Designing a minibinder against a TolC family protein from Myroides odoratus

Target sequence: MVQTNIEKNRLIKVLSQANNDLVASKEKLKSAYSALLFAQKSFEADQLKYEYGKISLTELLLTQKDYFNSQGELIKAKYEYVYNKGVIRFYRTSIFFF

Starting 70-residue minibinder: DDDDFLSDDDDLLSDDEEAEFDRAYRKAQRIYQSQKDSLSVDDLERMDFIFKIAYQNALKTALANHRASL

The predicted pose of the binder on its target:
Amino acid sequence: MVQTNIEKNRLIKVLSQANNDLVASKEKLKSAYSALLFAQKSFEADQLKYEYGKISLTELLLTQKDYFNSQGELIKAKYEYVYNKGVIRFYRTSIFFF
Amino acid sequence: DDDDFLSDDDDLLSDDEEAEFDRAYRKAQRIYQSQKDSLSVDDLERMDFIFKIAYQNALKTALANHRASL
């Protein structure tokens, strides 16, 4: 249990910041999923264009790289979100027990 | 679609990812419980740092594995 008004005010600030980080990371994760879907469909479209001789190998490799990079950004966004969820879960269970 | 936040939250992580997250959470909770008789803000900030390091190391490994798949 928090013992002083000073510690209570510090805890409120810590919880408020953790909540803001969770909200922001959730939105970043949603955006990363949308960006990945877009990059995947762009790469699939360019694979077909390349097969039909409509674009160069260089153009295809650029959308492949964008797709690969979008996968990495999704991984980053997932770990940030998971971390922020864990922080909030930990604070909520620790503050209200023992 | 017009589902609420709960449907979106459920779709953000796979079941395997949720299981890994739950294991990491329980590990951090056990470390915390071994150190306390009462809560203080200083204890929470220390556990937050330990939790952060564990997740940063996991992220570093995941990104390295992704780059190796190129």

The site lay on target helices, with a nonpolar stretch (I75, Y79, V82, Y83, V87, F90, Y91) bordered by basic residues (R10, K26, K78, K85, R89). The binder covered it with an acidic N-terminal loop and two helices. All structures and binding effects here are computed estimates that would need confirming by experiment. Substitutions always refer to the binder, and because they came in groups, no outcome can be assigned to one alone.

1. The Y25E/K36E/E45D/K52R variant was predicted to bind worse than the start, and no reliable complex emerged. In helix 1, Y25 had rested against target R89 and F90 and hydrogen-bonded to T93 and the R89 backbone. Glutamate probably could not replace that ring. K36 and E45 had been peripheral, while K52 had touched target Y83.

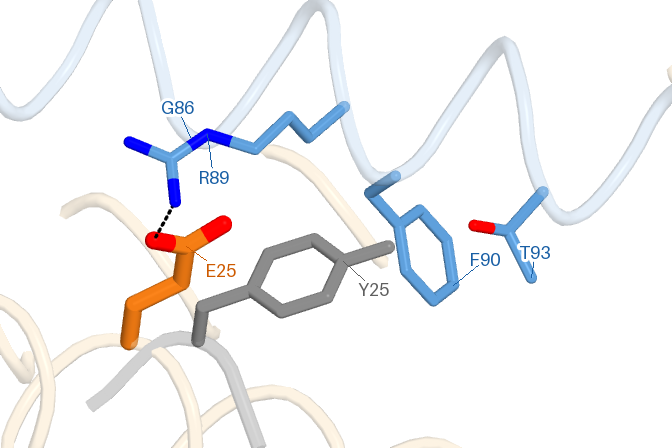
Y25E near target R89, F90 and T93, with the old side chain gray, the new one orange and target residues blue. These views use one predicted model apiece and draw its polar contacts as dashes; the text goes by what most predictions agree on, which may be fewer bonds.

2. Benchmarked against the running best, still the start, D48S/F51E/L70M ranked lower for predicted binding. In helix 2, D48 had hydrogen-bonded to target Y91 and F51 had covered Y83, G86 and V87, while L70 had met target F68. The variant's placement was uncertain, but a charge facing the nonpolar patch at position 51 was a plausible cost.

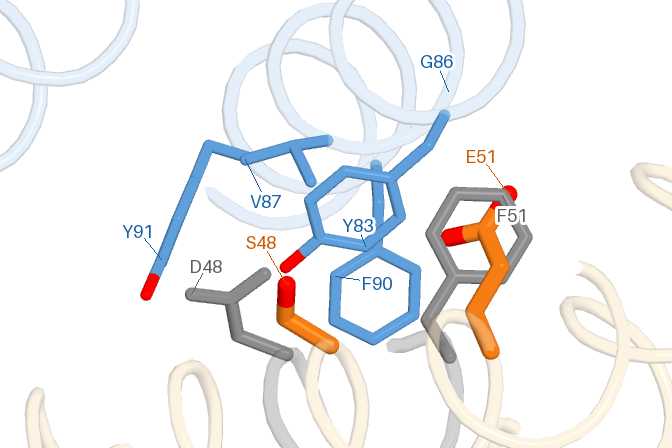
F51E and D48S beside target Y83, V87 and Y91.

3. On this prediction, L12K/K52R/Y55L/L59F would make binding weaker. L12, in the loop, had nestled against target L29, Y33 and Y81, an unpromising place for lysine. Y55 and L59 had covered target I75, K76, Y79, V82 and Y83. With no dependable structure, the effects of reshaping them remained unclear, and the start was retained.

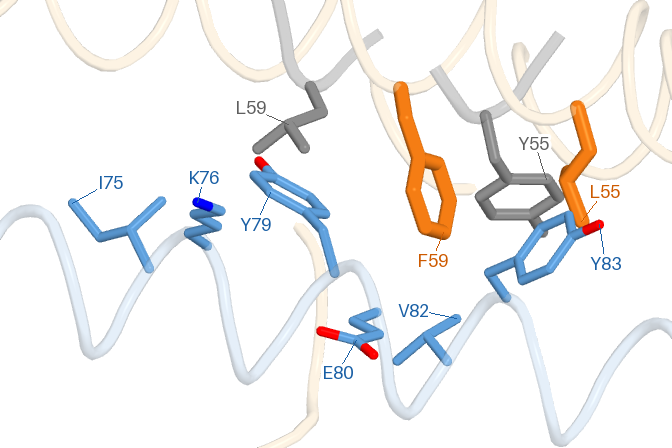
L59F and Y55L near target I75, Y79, V82 and Y83.

4. The model suggested that D48E/K52L/R67L greatly enhanced recognition of the target. E48 kept the hydrogen bond to target Y91, lay against its ring and formed a salt bridge with R10, plausibly through its extra methylene. L67 settled on target I75, whereas arginine had only grazed F68. L52 made little contact. The binder also shifted, with Y25 trading its hydrogen bond to target T93 for one to the F90 backbone. This became the running best.

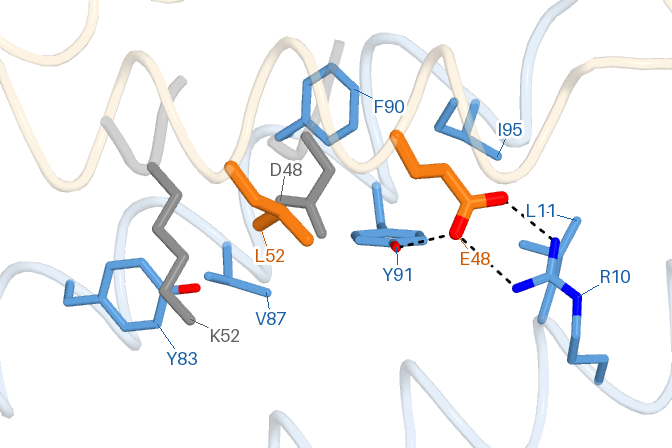
D48E and K52L near target R10, Y83 and Y91, with the old binder laid onto the new pose.

5. The L44Q/Y55F/A62L/L63Q variant was predicted to bind better. L62 reached target Y79, which alanine had not steadily touched, probably burying more nonpolar surface. F55 stayed on target Y83 and G86 but gave up the hydroxyl's bond to the V82 backbone. Q63 lay along target K76 and Y79, and position 44 remained marginal. Elsewhere, binder D8 paired with target K26, and L52 met target V87. These substitutions were carried forward into the new running best.

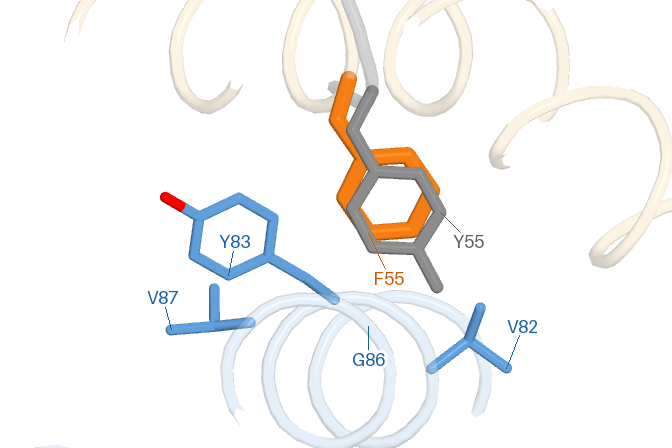
Y55F beside target V82, Y83, G86 and V87.

6. Against that running best, F5L/L12Y/E17P/L62I ranked far lower for predicted binding. Y12 lost leucine's hold on target K26, L29, Y33 and Y81, and binder D8 and D9 parted from K26, suggesting a dislodged loop. P17 could not keep the salt bridge to target K78. I62 still touched target Y79, and position 5 had no steady contact either way.

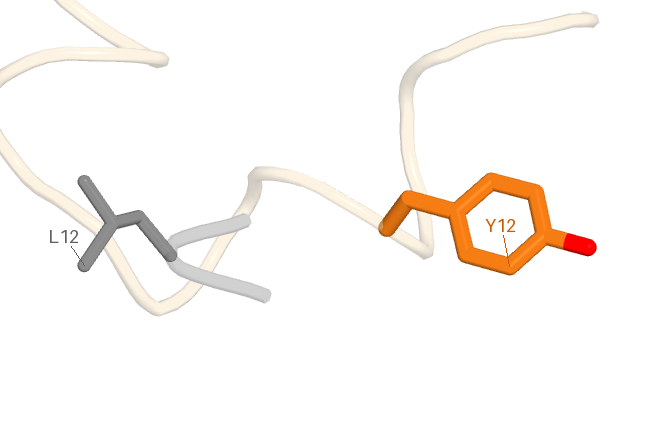
L12Y, with the old binder laid onto the new pose and no target residue near enough to draw.

7. By the calculation, E17M/E48L/F55L/L67R would make binding much weaker. M17 and L48 made nonpolar contacts but gave up the salt bridges to target K78 and R10, respectively, along with the hydrogen bond to Y91. L55 kept the same neighbors. R67 exchanged packing on target G72, I75 and K76 for a backbone hydrogen bond to G72. The new contacts apparently did not repay these losses.

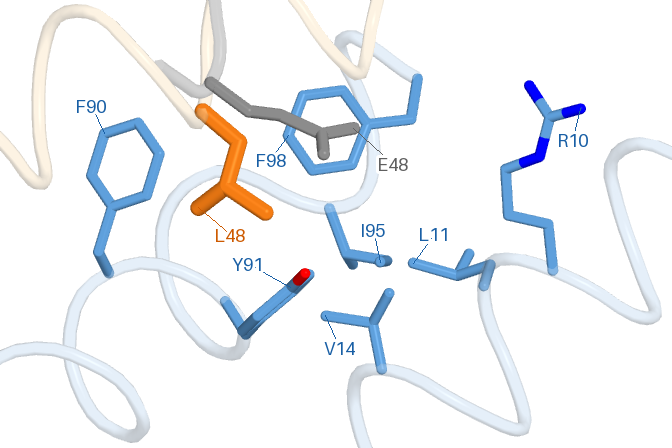
E48L near target R10, F90, Y91 and I95.

8. The model suggested that L12Y/L13Y/E48Q hindered recognition. Y12 retained only target L29, again fitting less fully than leucine, whereas Y13 preserved the contacts with target K78, Y81 and V82. Q48, about glutamate's size but neutral, stayed on target Y91 without the hydrogen bond or the R10 salt bridge. This hinted that charge mattered as well as length.

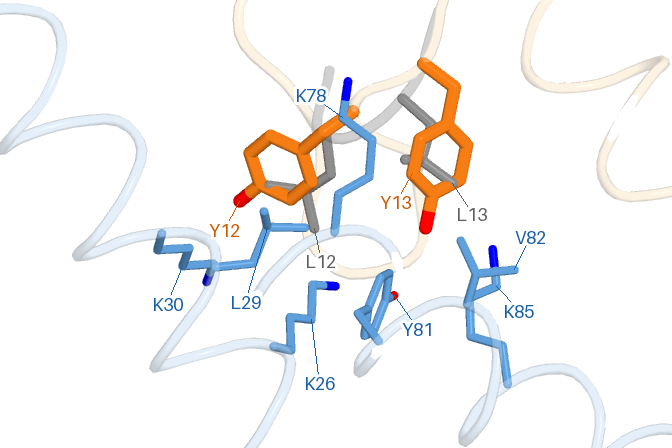
L12Y and L13Y near target L29, K78, Y81 and V82.

9. The Y25F/Y32F/Q44L/L67R variant was predicted to bind worse. Both phenylalanines stayed against target F90, but F25 lacked the hydroxyl that had bonded to its backbone. R67 bonded to the target G72 backbone and lost contact with K76. L44 gained packing on target L11 and I95, evidently too little to compensate.

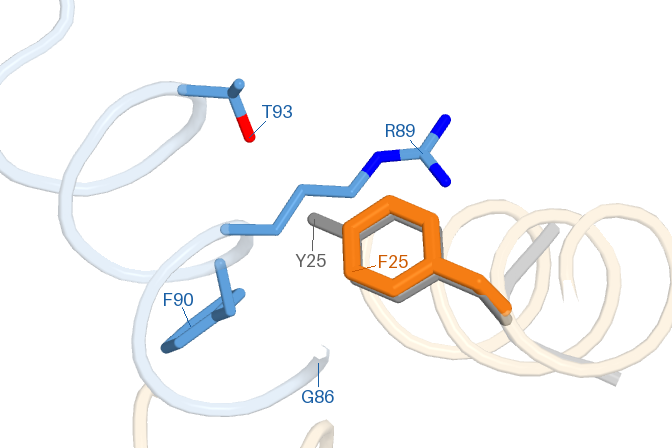
Y25F beside target G86, R89, F90 and T93.

10. Compared with the running best, F5W/E48I/L59M/Q63F ranked far lower for predicted binding. W5 found target I88 and R92, but I48 kept only nonpolar contacts, forfeiting the polar links to target R10 and Y91. M59 lost target Y83, and F63 moved from target K76 to I75. Added hydrophobicity again seemed a poor exchange for the carboxylate.

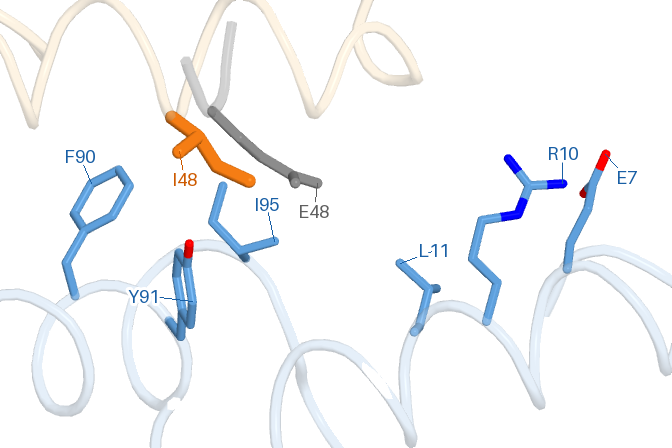
E48I near target R10, Y91 and I95.

11. On this prediction, E18M/F21E/L52M/L67I would weaken binding sharply. No trustworthy complex was obtained, so only the former contacts offered clues. Methionine could not sustain the salt bridge from E18 to target K85, and E21 put a charge where phenylalanine had covered target V82. The changes at 52 and 67 were more conservative.

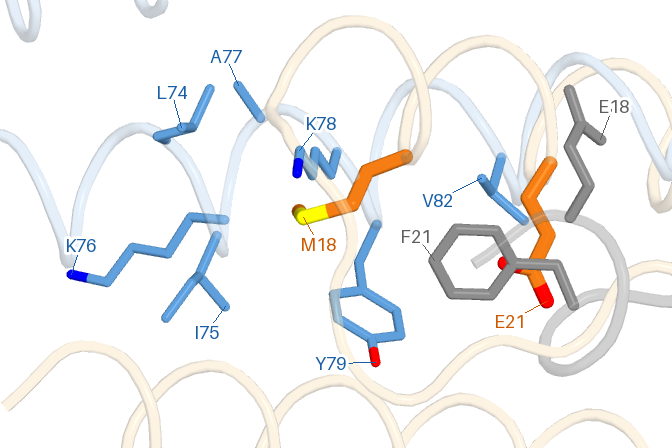
F21E and E18M, laid onto the earlier design's pose, with target K78, Y79 and V82.

12. The model suggested that L6M/E17D/F55S/L62S severely hindered recognition, and it could not place the variant with confidence. The serines removed side chains that had covered target Y83, G86 and Y79, probably leaving gaps. D17 shortened the acid that had reached target K78, while L6 had made no steady contact.

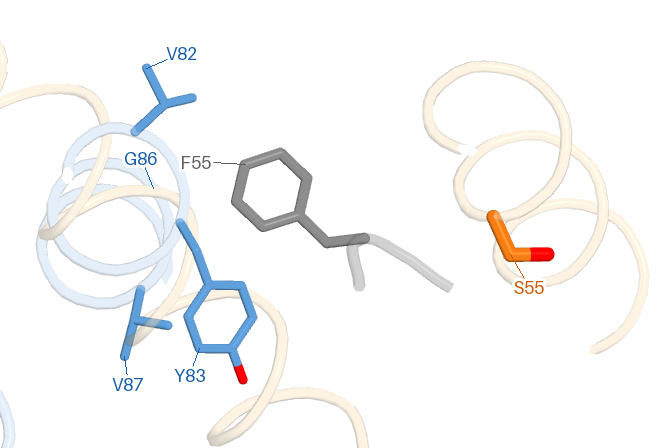
F55S, laid onto the earlier design's pose, near target V82, Y83, G86 and V87.

13. The E20L/E48G/L70F variant was predicted to bind far worse. G48 lost the links to target R10 and Y91, and glycine may also have loosened helix 2. Binder E45 paired with R10 instead, without rescuing the result. F70 held target I75 but lost F68 and Q71, and position 20 stayed peripheral.

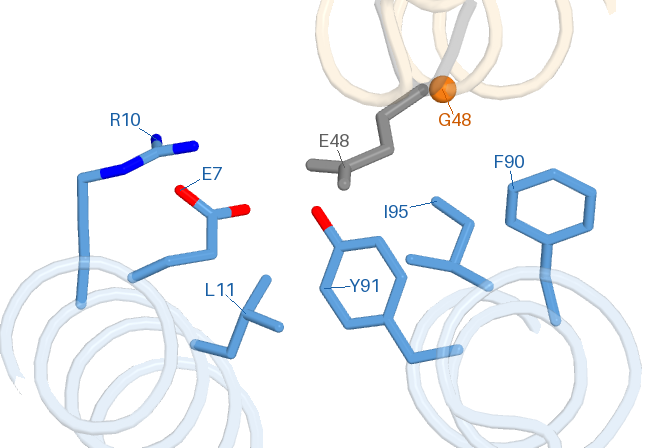
E48G near target R10, F90, Y91 and I95.

14. Benchmarked against the running best, E45K/L62F/Q63A ranked much lower for predicted binding. K45 placed a positive charge beside target R10, a likely repulsion. F62 left target Y79 for K78 and V82, and A63 was too short to keep its packing on K76 and Y79. Binder H66 also lost its hydrogen bond to Y79.

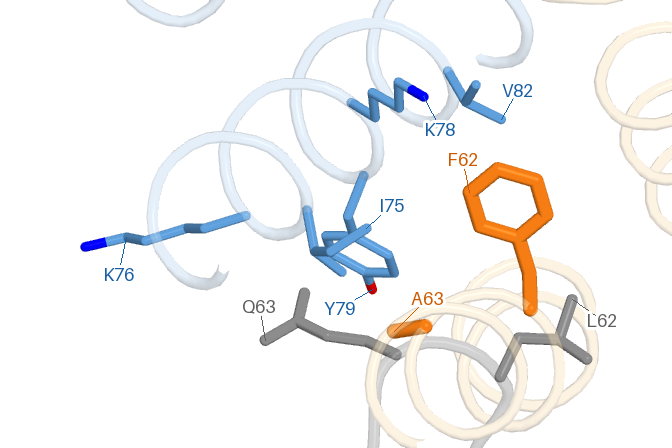
L62F and Q63A near target K76, K78, Y79 and V82.

15. By the calculation, F21D/R26L/F51L/F55Q would make binding far weaker, and no reliable pose was found. R26L removed a like charge near target R89. However, the variant also stripped away the rings covering target V82, F90, Y83 and G86, which probably outweighed any relief.

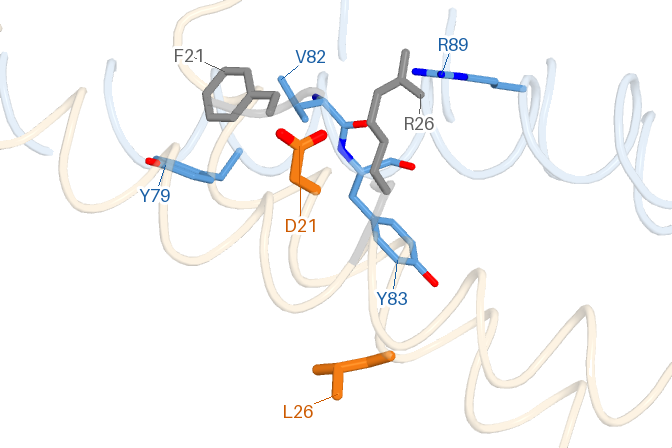
F21D and R26L, laid onto the earlier design's pose, near target V82 and R89.

16. The model suggested that D9Q/Q44H/E48T/L62F strongly hindered recognition. Q9 lost the salt bridge to target K26, and T48 touched target F90 and Y91 without glutamate's polar links. F62 again abandoned target Y79, suggesting that this ring fitted less well than leucine. H44 gained contact with target I95, apparently to little avail.

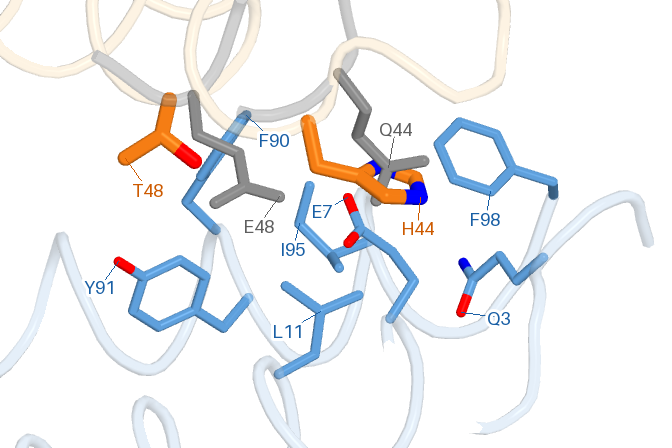
E48T and Q44H near target F90, Y91 and I95.

The best design was variant 5, which carried L44Q/D48E/K52L/Y55F/A62L/L63Q/R67L. It was predicted to bind far better than the start, with a confidently modelled interface.

Final sequence: DDDDFLSDDDDLLSDDEEAEFDRAYRKAQRIYQSQKDSLSVDDQERMEFIFLIAFQNALKTLQANHLASL

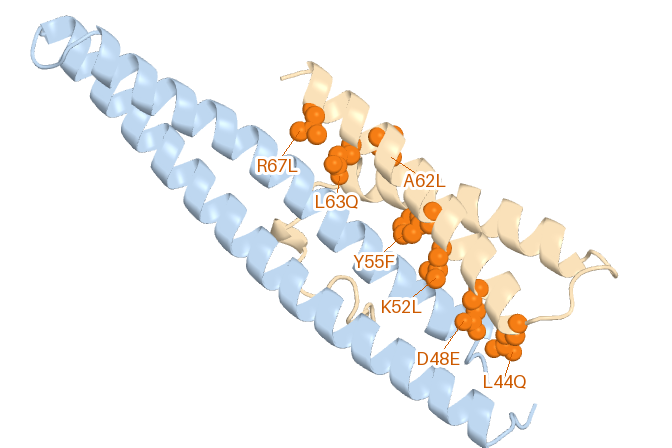
The final complex, with the target pale blue, the binder pale orange and side chains changed from the start as orange spheres.

For this target, the predictions favored a nonpolar core edged with acids. The core used binder rings at 21, 25, 51 and 55 over target V82, Y83, G86 and F90, with tyrosine at 25 adding a hydrogen bond. Leucines at 59, 62 and 67 covered the target's I75 and Y79 region, and leucine at 12 seated the loop against target L29, Y33 and Y81. At the edge, they favored glutamate at 48 for target R10 and Y91, and acids at 8, 9, 17, 18 and 22 facing target K26, K78, K85 and R89. Judging from these grouped changes, they argued against neutralizing the acids, putting charged or small polar residues in the core, tyrosine or lysine at 12, phenylalanine at 62 and a positive charge beside target R10.